# Changing a nanobody against a bacterial TetR-type protein

The target, a bacterial HTH tetR-type domain-containing protein: MTEPTDQNLTKGARTAARIMDVAESLFAEQGYEGTSLRQIAAGAGIQEPGLYNHFGSKQGLYEAVLFRGLNPMAEAMTERLGAAVGLRDYTDLPAKMTDLLLEHPQMAALFHQALQGNADSVGNQLVQGWLDNLFIQGMASIEHMGGAESDKETLALNVIAMFNLVTGYFLSTRIFESLVDGDITSSDNVRRQKILLRKVIRAMLIN

The starting nanobody, numbered sequentially along its chain: EVQLVESGGGVVQPGGSLRLSCVASRITSSSKFMAWYRQTPGNQRDWLATILSGGVTMYADSVKGRFTVSRDNAKNTVYLQMNSLRPEDTALYYCRDFLGNYWGQGTLVTVSS

Predicted structure:
């Protein structure tokens, strides 16, 4: 079964997706506080009341944008860690996360903005909650494989390191272009990144 | 600790309707993002719908227009209204607290003539 394309969506669903795409870009570039619903509506080619019909508020739209980026990653994490039968299932997870972020590359900036925000903010709670789940599932997976992790502080640092490597890649477009005059998200460079991610996570798991 | 209890499953004819409920007991603050999934034997759980803390709902394409998720915060309950049911909707239906990674035990829906 293949996923639906934009051509298979209803008009309302296409409008909601367009609103979220505009919101994702503006939130990533200007931050949550620096972005207005008026700007988003203008970018999506609709009037503000139409935006309210889809999302209800700026916070509701922000939550939807974050959830759209996080849900596929959370599902991939649960699937891979829940069904893991060998080392490759664990070492391929960061590469899968890279593929998911390629669909919404500005989500990396939004995740980091959310983590730097007020601890009471919905964005901080959503992204931190996802990382907490990754940590908890990582501990369970290490125990399931029969390997003893030396301590929870090391696992936490490893989870943080992998998160930063996966997301930092998408934050590095300009510096990569400056260093080698290339496109960091070209297919060859995505392949190079995946090789690096597999090397790193393998070293973390086999130690 | 969050306990999630689904109910409202049963046997229904094609084209019929059914409303599922998911009650979150003992913890209310961790229920900000609630989701519904379903599972057929031998397959992984499929995401169907999510209701976010601000009331925004999101749906998988397979159920959009037929299923509606809603919540009653006073009762700590999330609902899945399922309309125009088809035999392929036969599955075990679960609710999930997305951030806390808690699952219910599931409620069986059978769509058959």
């Amino acid at each position: 079964m293949t996923e639906p394309t934009d051509q298979n969506l209803t008009k309302g669903a296409r409008t909601a997706a367009r609103i979220m795409d505009v919101a994702e870009s503006l939130f990533a570039e200007q931050g949550y506080e620096g972005t207005s619903l008026r700007q988003i509506a203008a970018g999506a080619g609709i009037q503000e009341p139409g935006l309210y019909n889809h999302f209800g508020s700026k916070q509701g739209l922000y939550e939807a944008v974050l959830f759209r980026g996080l849900n596929p990653m959370a599902e991939a994490m649960t699937e891979r860690l829940g069904a893991a039968v060998g080392l490759r299932d664990y070492t391929d997870l960061p590469a899968k996360m890279t593929d998911l972020l390629l669909e919404h590359p500005q989500m990396a900036a939004l995740f980091h903005q959310a983590l730097q925000g007020n601890a009471d903010s919905v964005g901080n709670q959503l992204v931190q909650g996802w990382l907490d789940n990754l940590f908890i599932q990582g501990m369970a997976s290490i125990e399931h494989m029969g390997g003893a992790e030396s301590d929870k502080e090391t696992l936490a640092l490893n989870v943080i390191a992998m998160f930063n490597l996966v997301t930092g890649y998408f934050l590095s477009t300009r510096i990569f272009e400056s260093l080698v005059d290339g496109d960091i998200t070209s297919s060859d460079n995505v392949r190079r990144q995946k090789i690096l991610l597999r090397k790193v996570i393998r070293a973390m798991l086999i130690n | 600790e969050v306990q999630l209890v689904e109910s409202g499953g049963g046997v229904v004819q094609p084209g019929g309707s059914l409303r599922l409920s998911c009650v979150a007991s003992r913890i209310t603050s961790s229920s900000k993002f609630m989701a519904w999934y379903r599972q057929t034997p031998g397959n992984q759980r499929d995401w169907l719908a999510t209701i976010l803390s601000g009331g925004v709902t999101m749906y998988a394409d397979s159920v959009k227009g037929r299923f509606t998720v809603s919540r009653d915060n006073a009762k700590n309950t999330v609902y899945l209204q399922m309309n125009s049911l088809r035999p392929e909707d036969t599955a075990l239906y679960y609710c999930r607290d997305f951030l806390g990674n808690y699952w219910g035990q599931g409620t069986l829906v059978t769509v058959s003539s």

Every structure here is modeled and every binding effect is a prediction, not a measurement.

## G100L and N101H

In the binder's CDR3, Gly100 has no steady contact and Asn101 only grazes target Asn133. Is the G100L/N101H mutant predicted to grip more tightly than the starting design, our reference?

Result: Seemingly not; its grip loosens. The model cannot place it confidently. Bulkier side chains may disturb the loop, but the sparse contacts leave the cause open.

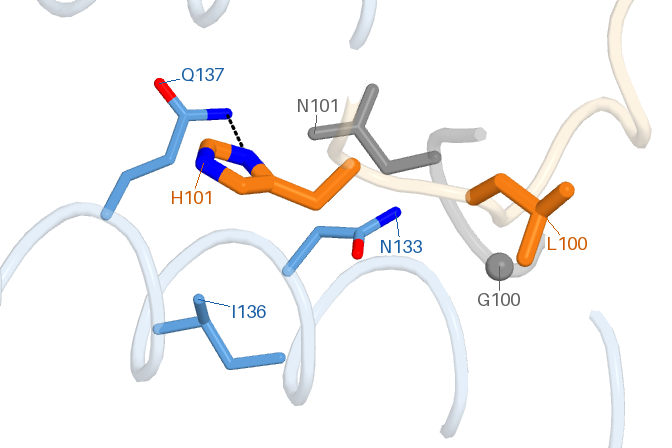
G100L and N101H near target Asn133, Ile136 and Gln137, with old side chains gray, new ones orange and target residues blue. Throughout, dashed lines are the polar contacts of just the one model drawn; the description keeps to bonds found in a majority of the models.

## G54S

Binder Gly54, in CDR2, makes a backbone hydrogen bond to target Glu63. Is G54S expected to leave the target bound more firmly?

Result: Yes, more firmly, by prediction. Ser54 keeps that bond and adds another to Glu63, although binder Ser53 loses its backbone bond there. A small hydroxyl plausibly suits the carboxylate. This mutant becomes the reference.

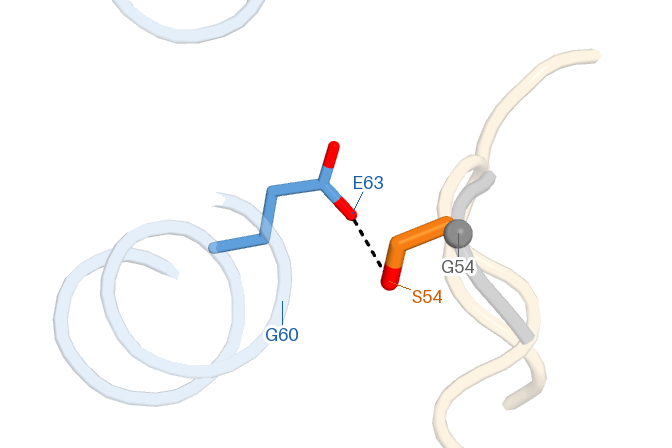
G54S beside target Gly60 and Glu63.

## L52N and G100I

Binder Leu52, in CDR2, packs against target Glu63, Ala64 and Phe67, while binder Gly100 brushes target Asn133. Are L52N and G100I together a gain, a loss or a wash?

Result: A large predicted loss, with no reliable pose. Polar asparagine may suit the Ala64 and Phe67 surface poorly, but this pair cannot separate the two changes.

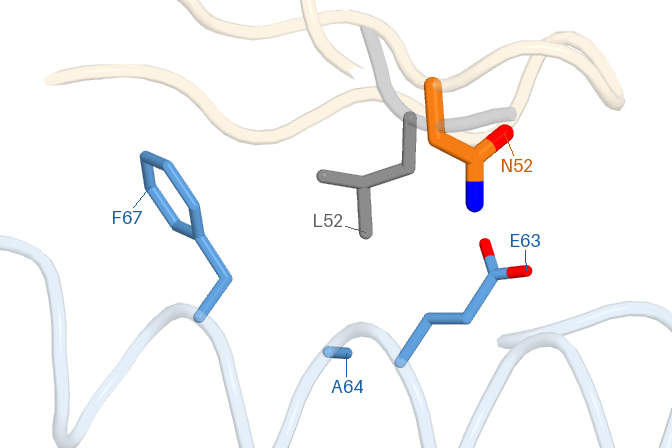
L52N, laid onto the earlier design's pose, with target Glu63, Ala64 and Phe67.

## L52I

Binder Leu52 still rests on target Glu63, Ala64 and Phe67. How would predicted binding shift with its isomer, in L52I?

Result: It would likely weaken, and the modeled placement is uncertain. Isoleucine is similarly hydrophobic but branches nearer the backbone, so shape seems to matter here.

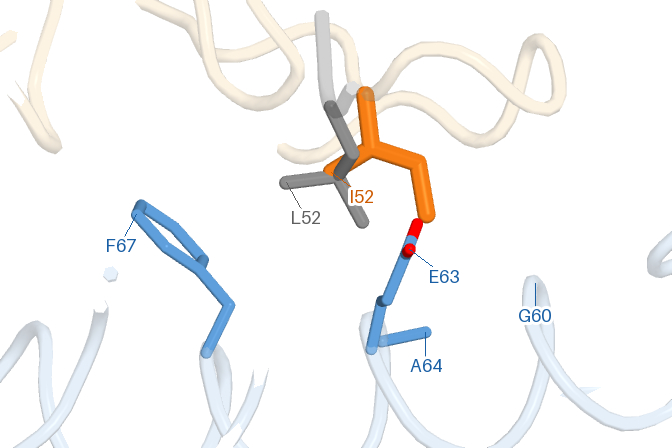
L52I among target Gly60, Glu63, Ala64 and Phe67.

## F98H

Binder Phe98, in CDR3, touches target Ala74 and Leu126, and its backbone hydrogen-bonds to target Asn133. Is the F98H mutant predicted to bind more weakly than the reference, or more strongly?

Result: Far more weakly, most likely. No convincing complex emerges. Histidine's smaller, more polar ring probably covers these nonpolar residues poorly.

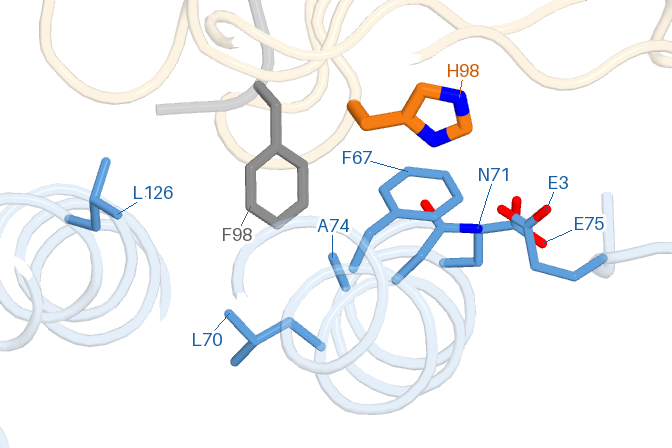
F98H with nearby target residues, including Phe67, Ala74 and Leu126.

## S29D and T50E

Binder Ser29, in CDR1, has no lasting contact, whereas Thr50, in CDR2, lies against target Phe67. Is the S29D/T50E mutant expected to hold on more tightly?

Result: Seemingly not; its predicted grip loosens sharply and its pose is unresolved. Burying a charge against Phe67 could be costly, though S29D may also contribute.

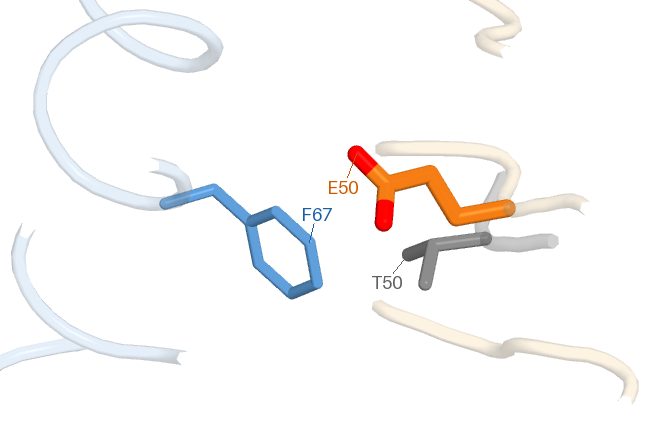
T50E next to target Phe67.

## M58W

Binder Met58, in CDR2, nestles against target Met20, Ala64 and Phe67. Is M58W predicted to leave the target more firmly bound?

Result: No, much less firmly in the model, which finds no dependable placement. Flexible methionine can mold itself to this surface, where a broad, rigid indole probably cannot.

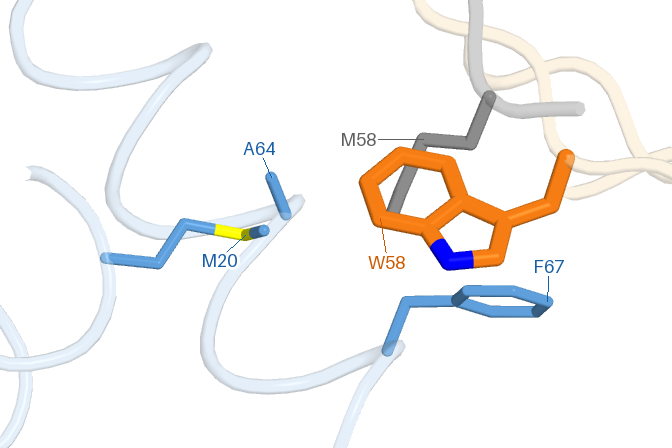
M58W among target Met20, Ala64 and Phe67.

## S54T and F98I

Binder Ser54 hydrogen-bonds to target Glu63, while binder Phe98 contacts target Ala74, Leu126 and Asn133. A quick check on S54T with F98I: gain, loss or wash?

Result: A heavy predicted loss, without a trustworthy pose. Threonine keeps a hydroxyl, making the missing aromatic ring a natural suspect, but neither change is isolated.

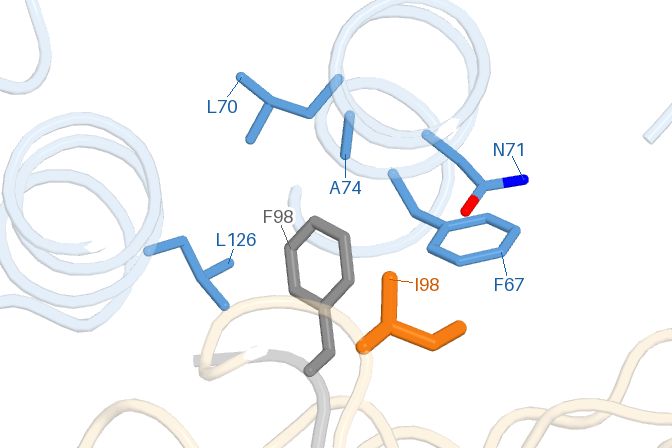
F98I with target Phe67, Leu70, Asn71, Ala74 and Leu126.

## R96L

Binder Arg96, at the base of CDR3, hydrogen-bonds to target Thr78. How would computed binding shift with R96L?

Result: It would probably strengthen. Leu96 makes no steady contact, but binder Phe33 now packs against target Glu63, binder Trp47 meets target Asn71, and binder Ser53 regains its backbone bond to Glu63. Removing the long, charged side chain may let the binder settle better. R96L joins the reference.

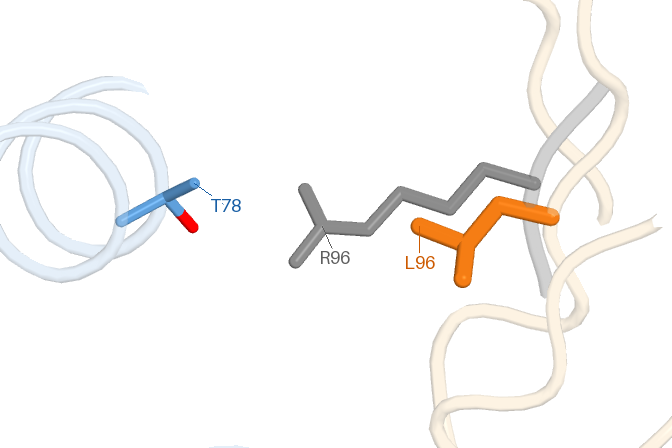
R96L near target Thr78.

## L52W

Binder Leu52 keeps its contacts with target Glu63, Ala64 and Phe67. Is the L52W mutant expected to bind more weakly or more strongly?

Result: Much more weakly, most likely, with no settled pose. Tryptophan probably overfills a space that leucine fits closely.

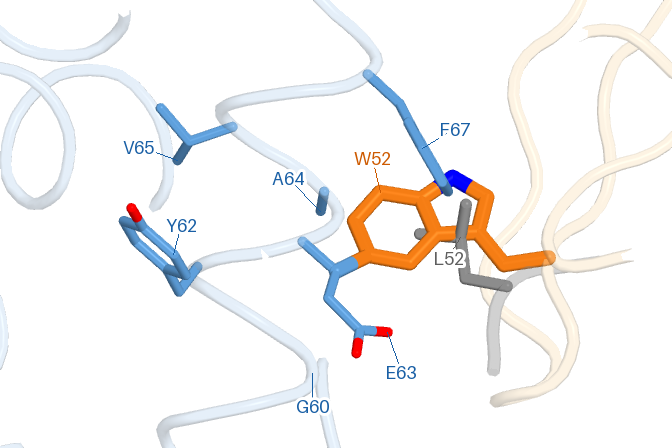
L52W with surrounding target residues, including Glu63, Ala64 and Phe67.

## V56F

Binder Val56, in CDR2, sits against target Phe55 and Gly60. Is the V56F mutant predicted to hold the target more tightly?

Result: Seemingly not; its computed grip is far looser, and the model is unsure where it sits. Packing against glycine means approaching the target's backbone, which may leave no room for a ring.

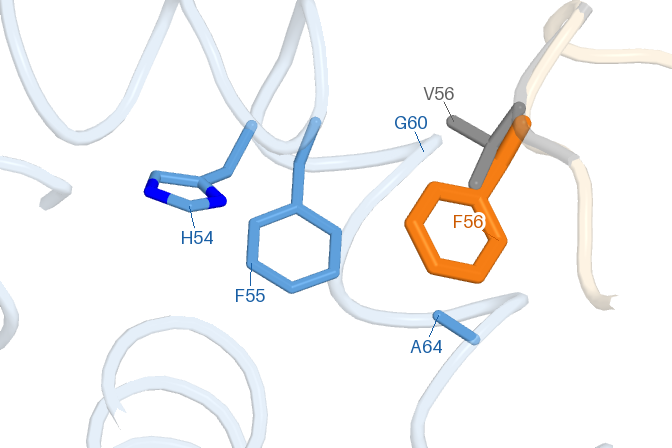
V56F near target His54, Phe55, Gly60 and Ala64.

## F98W

Binder Phe98 now touches target Phe67, Ala74 and Leu126, with its backbone bonded to target Asn133. Is the target expected to be bound more firmly after F98W?

Result: Yes, more firmly, the model suggests. Trp98 keeps the three packing contacts, reaches target Leu70 and hydrogen-bonds to target Asn71, though the Asn133 bond is absent from this model. The indole seems to fill a roomy hydrophobic site while offering an NH to its polar edge. F98W is carried forward.

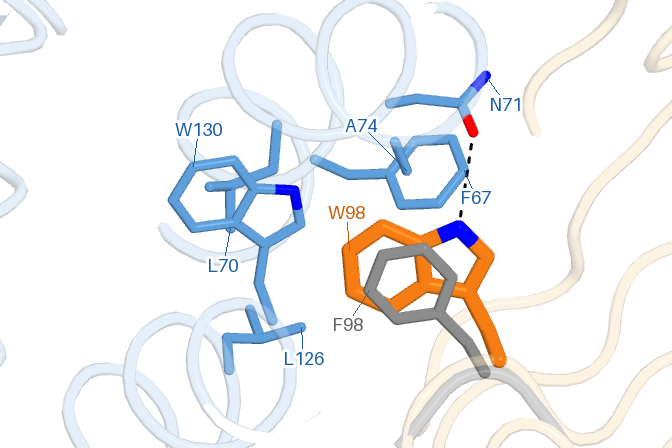
F98W among target Phe67, Leu70, Asn71, Ala74, Leu126 and Trp130.

## W98L

Binder Trp98 spans target Phe67, Leu70, Ala74 and Leu126 and hydrogen-bonds to target Asn71. Is W98L a gain, a loss or a wash?

Result: A large predicted loss, leaving no credible pose. Leucine is hydrophobic but smaller, and its side chain cannot hydrogen-bond. Taken with the histidine and isoleucine mutants, this suggests the site needs a large aromatic ring.

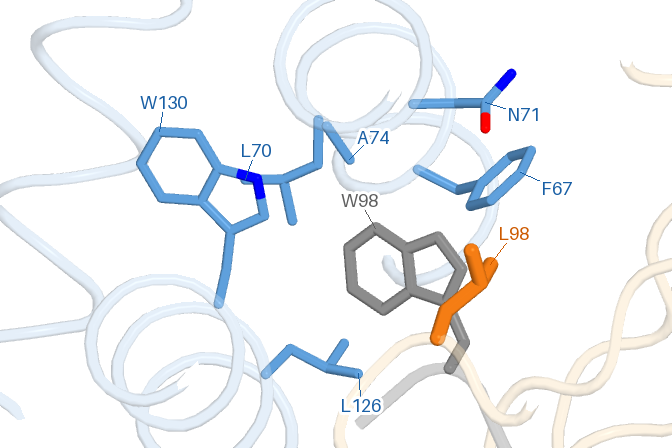
W98L with target Phe67, Leu70, Asn71, Ala74, Leu126 and Trp130.

## F33V and T57L

Binder Phe33, in CDR1, packs against target Glu63, Val122 and Leu126, while Thr57, in CDR2, has no stable contact. How would modeled binding shift with F33V and T57L?

Result: It would probably strengthen. Val33 only skims target Glu63, Phe67 and Leu126, and Leu57 makes no steady contact. In the binder's framework, however, Tyr37 gains a hydrogen bond to target Asn71, and Lys64 meets target Ala13. The binder may seat itself differently, but neither change can be credited alone. Both enter the reference.

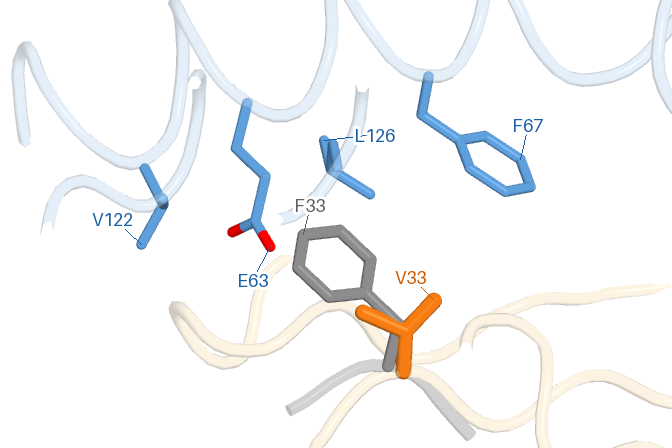
F33V near target Glu63, Phe67, Val122 and Leu126.

## V33T

Binder Val33 lightly touches target Glu63, Phe67 and Leu126. Is the V33T mutant predicted to bind more weakly or more strongly?

Result: Probably neither; the two are roughly equal. Thr33 grazes only Glu63. Binder Trp98 gains packing against target Asn71 and binder Leu99 against target Gly129, while binder Tyr37 loses its Asn71 bond. With so little contact, a similarly sized polar residue seems to matter little. The reference keeps Val33.

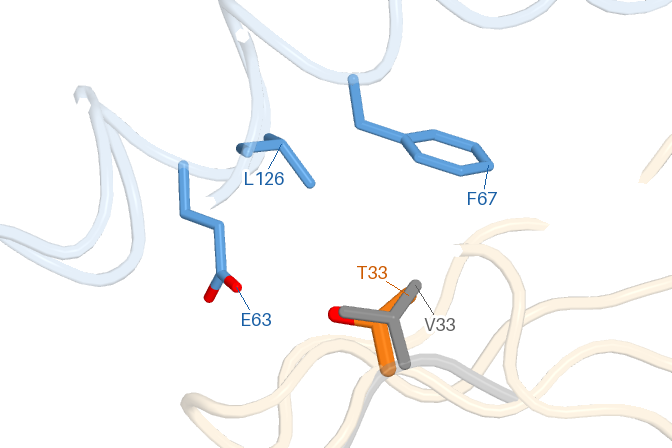
V33T beside target Glu63, Phe67 and Leu126.

## L52W

Binder Leu52 still packs against target Glu63, Ala64 and Phe67, now with the smaller binder Val33 nearby. Does L52W tighten the modeled hold in this setting?

Result: Seemingly not; the predicted hold loosens greatly, with no reliable placement. Shrinking binder position 33 apparently does not make room for tryptophan.

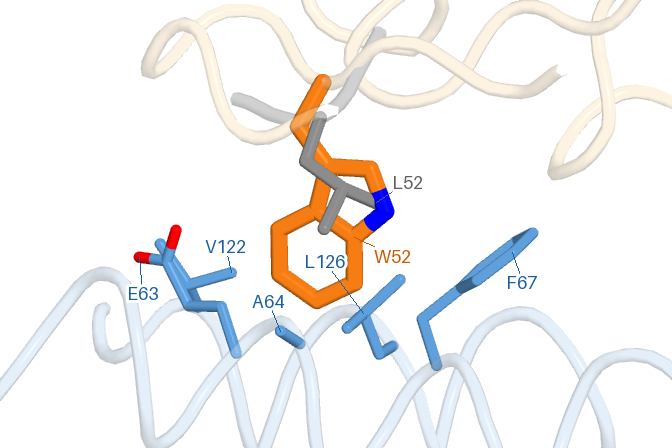
L52W with target Glu63, Ala64, Phe67, Val122 and Leu126.

## L52N

Here L52N comes alone, replacing the binder leucine that contacts target Glu63, Ala64 and Phe67. Is the target expected to be bound more firmly?

Result: No, far less firmly by prediction, and the pose is uncertain. Asparagine alone is enough to do the damage in this reference, probably by putting a polar amide on a largely nonpolar patch.

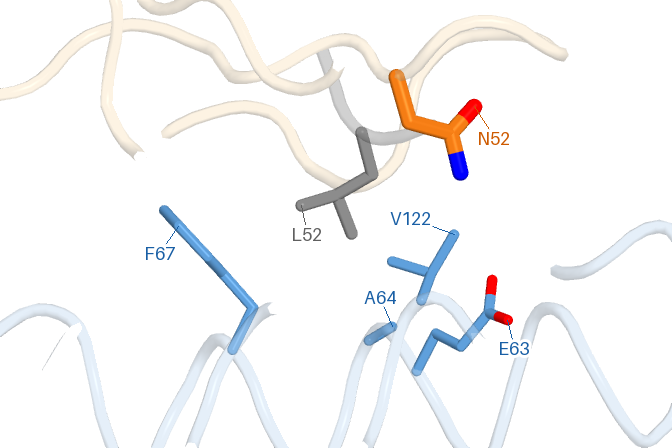
L52N with target Glu63, Ala64, Phe67 and Val122.

## What this target wants from a binder

The best design carries F33V, G54S, T57L, R96L and F98W. It has a confidently modeled interface and is predicted to bind far better than the starting nanobody.

Its sequence: EVQLVESGGGVVQPGGSLRLSCVASRITSSSKVMAWYRQTPGNQRDWLATILSSGVLMYADSVKGRFTVSRDNAKNTVYLQMNSLRPEDTALYYCLDWLGNYWGQGTLVTVSS

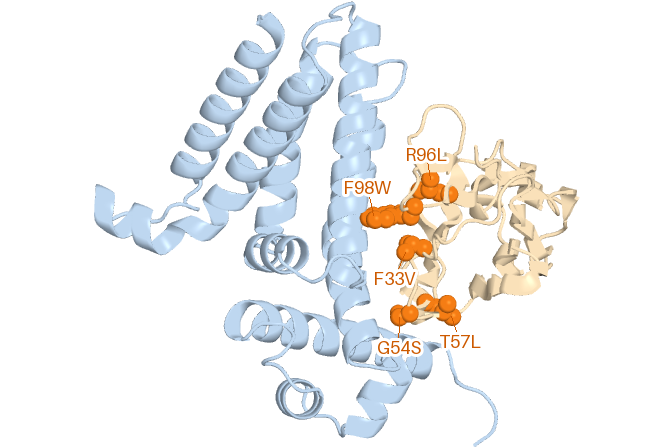
The final complex, with the target pale blue, the binder pale orange and side chains that differ from the start as orange spheres.

The predictions favor close hydrophobic packing around target Phe67, which binder Trp47, Thr50, Leu52, Met58 and Trp98 all touch. Binder position 98 does best with tryptophan, which also covers target Leu70, Ala74, Leu126 and Trp130 and hydrogen-bonds to target Asn71. In CDR2, leucine is preferred at 52, compact valine at 56 and flexible methionine at 58.

Hydrogen bonds surround this core. Binder Ser53 and Ser54 engage target Glu63, binder Tyr37 reaches target Asn71, and the backbones of binder Trp98 and Leu99 bond to target Asn133 in the final model. Binder position 96 fares better with leucine than arginine, and position 33 accepts valine or threonine.

The predictions disfavor large rings at binder positions 52, 56 and 58, isoleucine or asparagine at 52, and histidine or leucine at 98. A charge at 50 and added bulk at 100 also look risky, though each appears only alongside another change.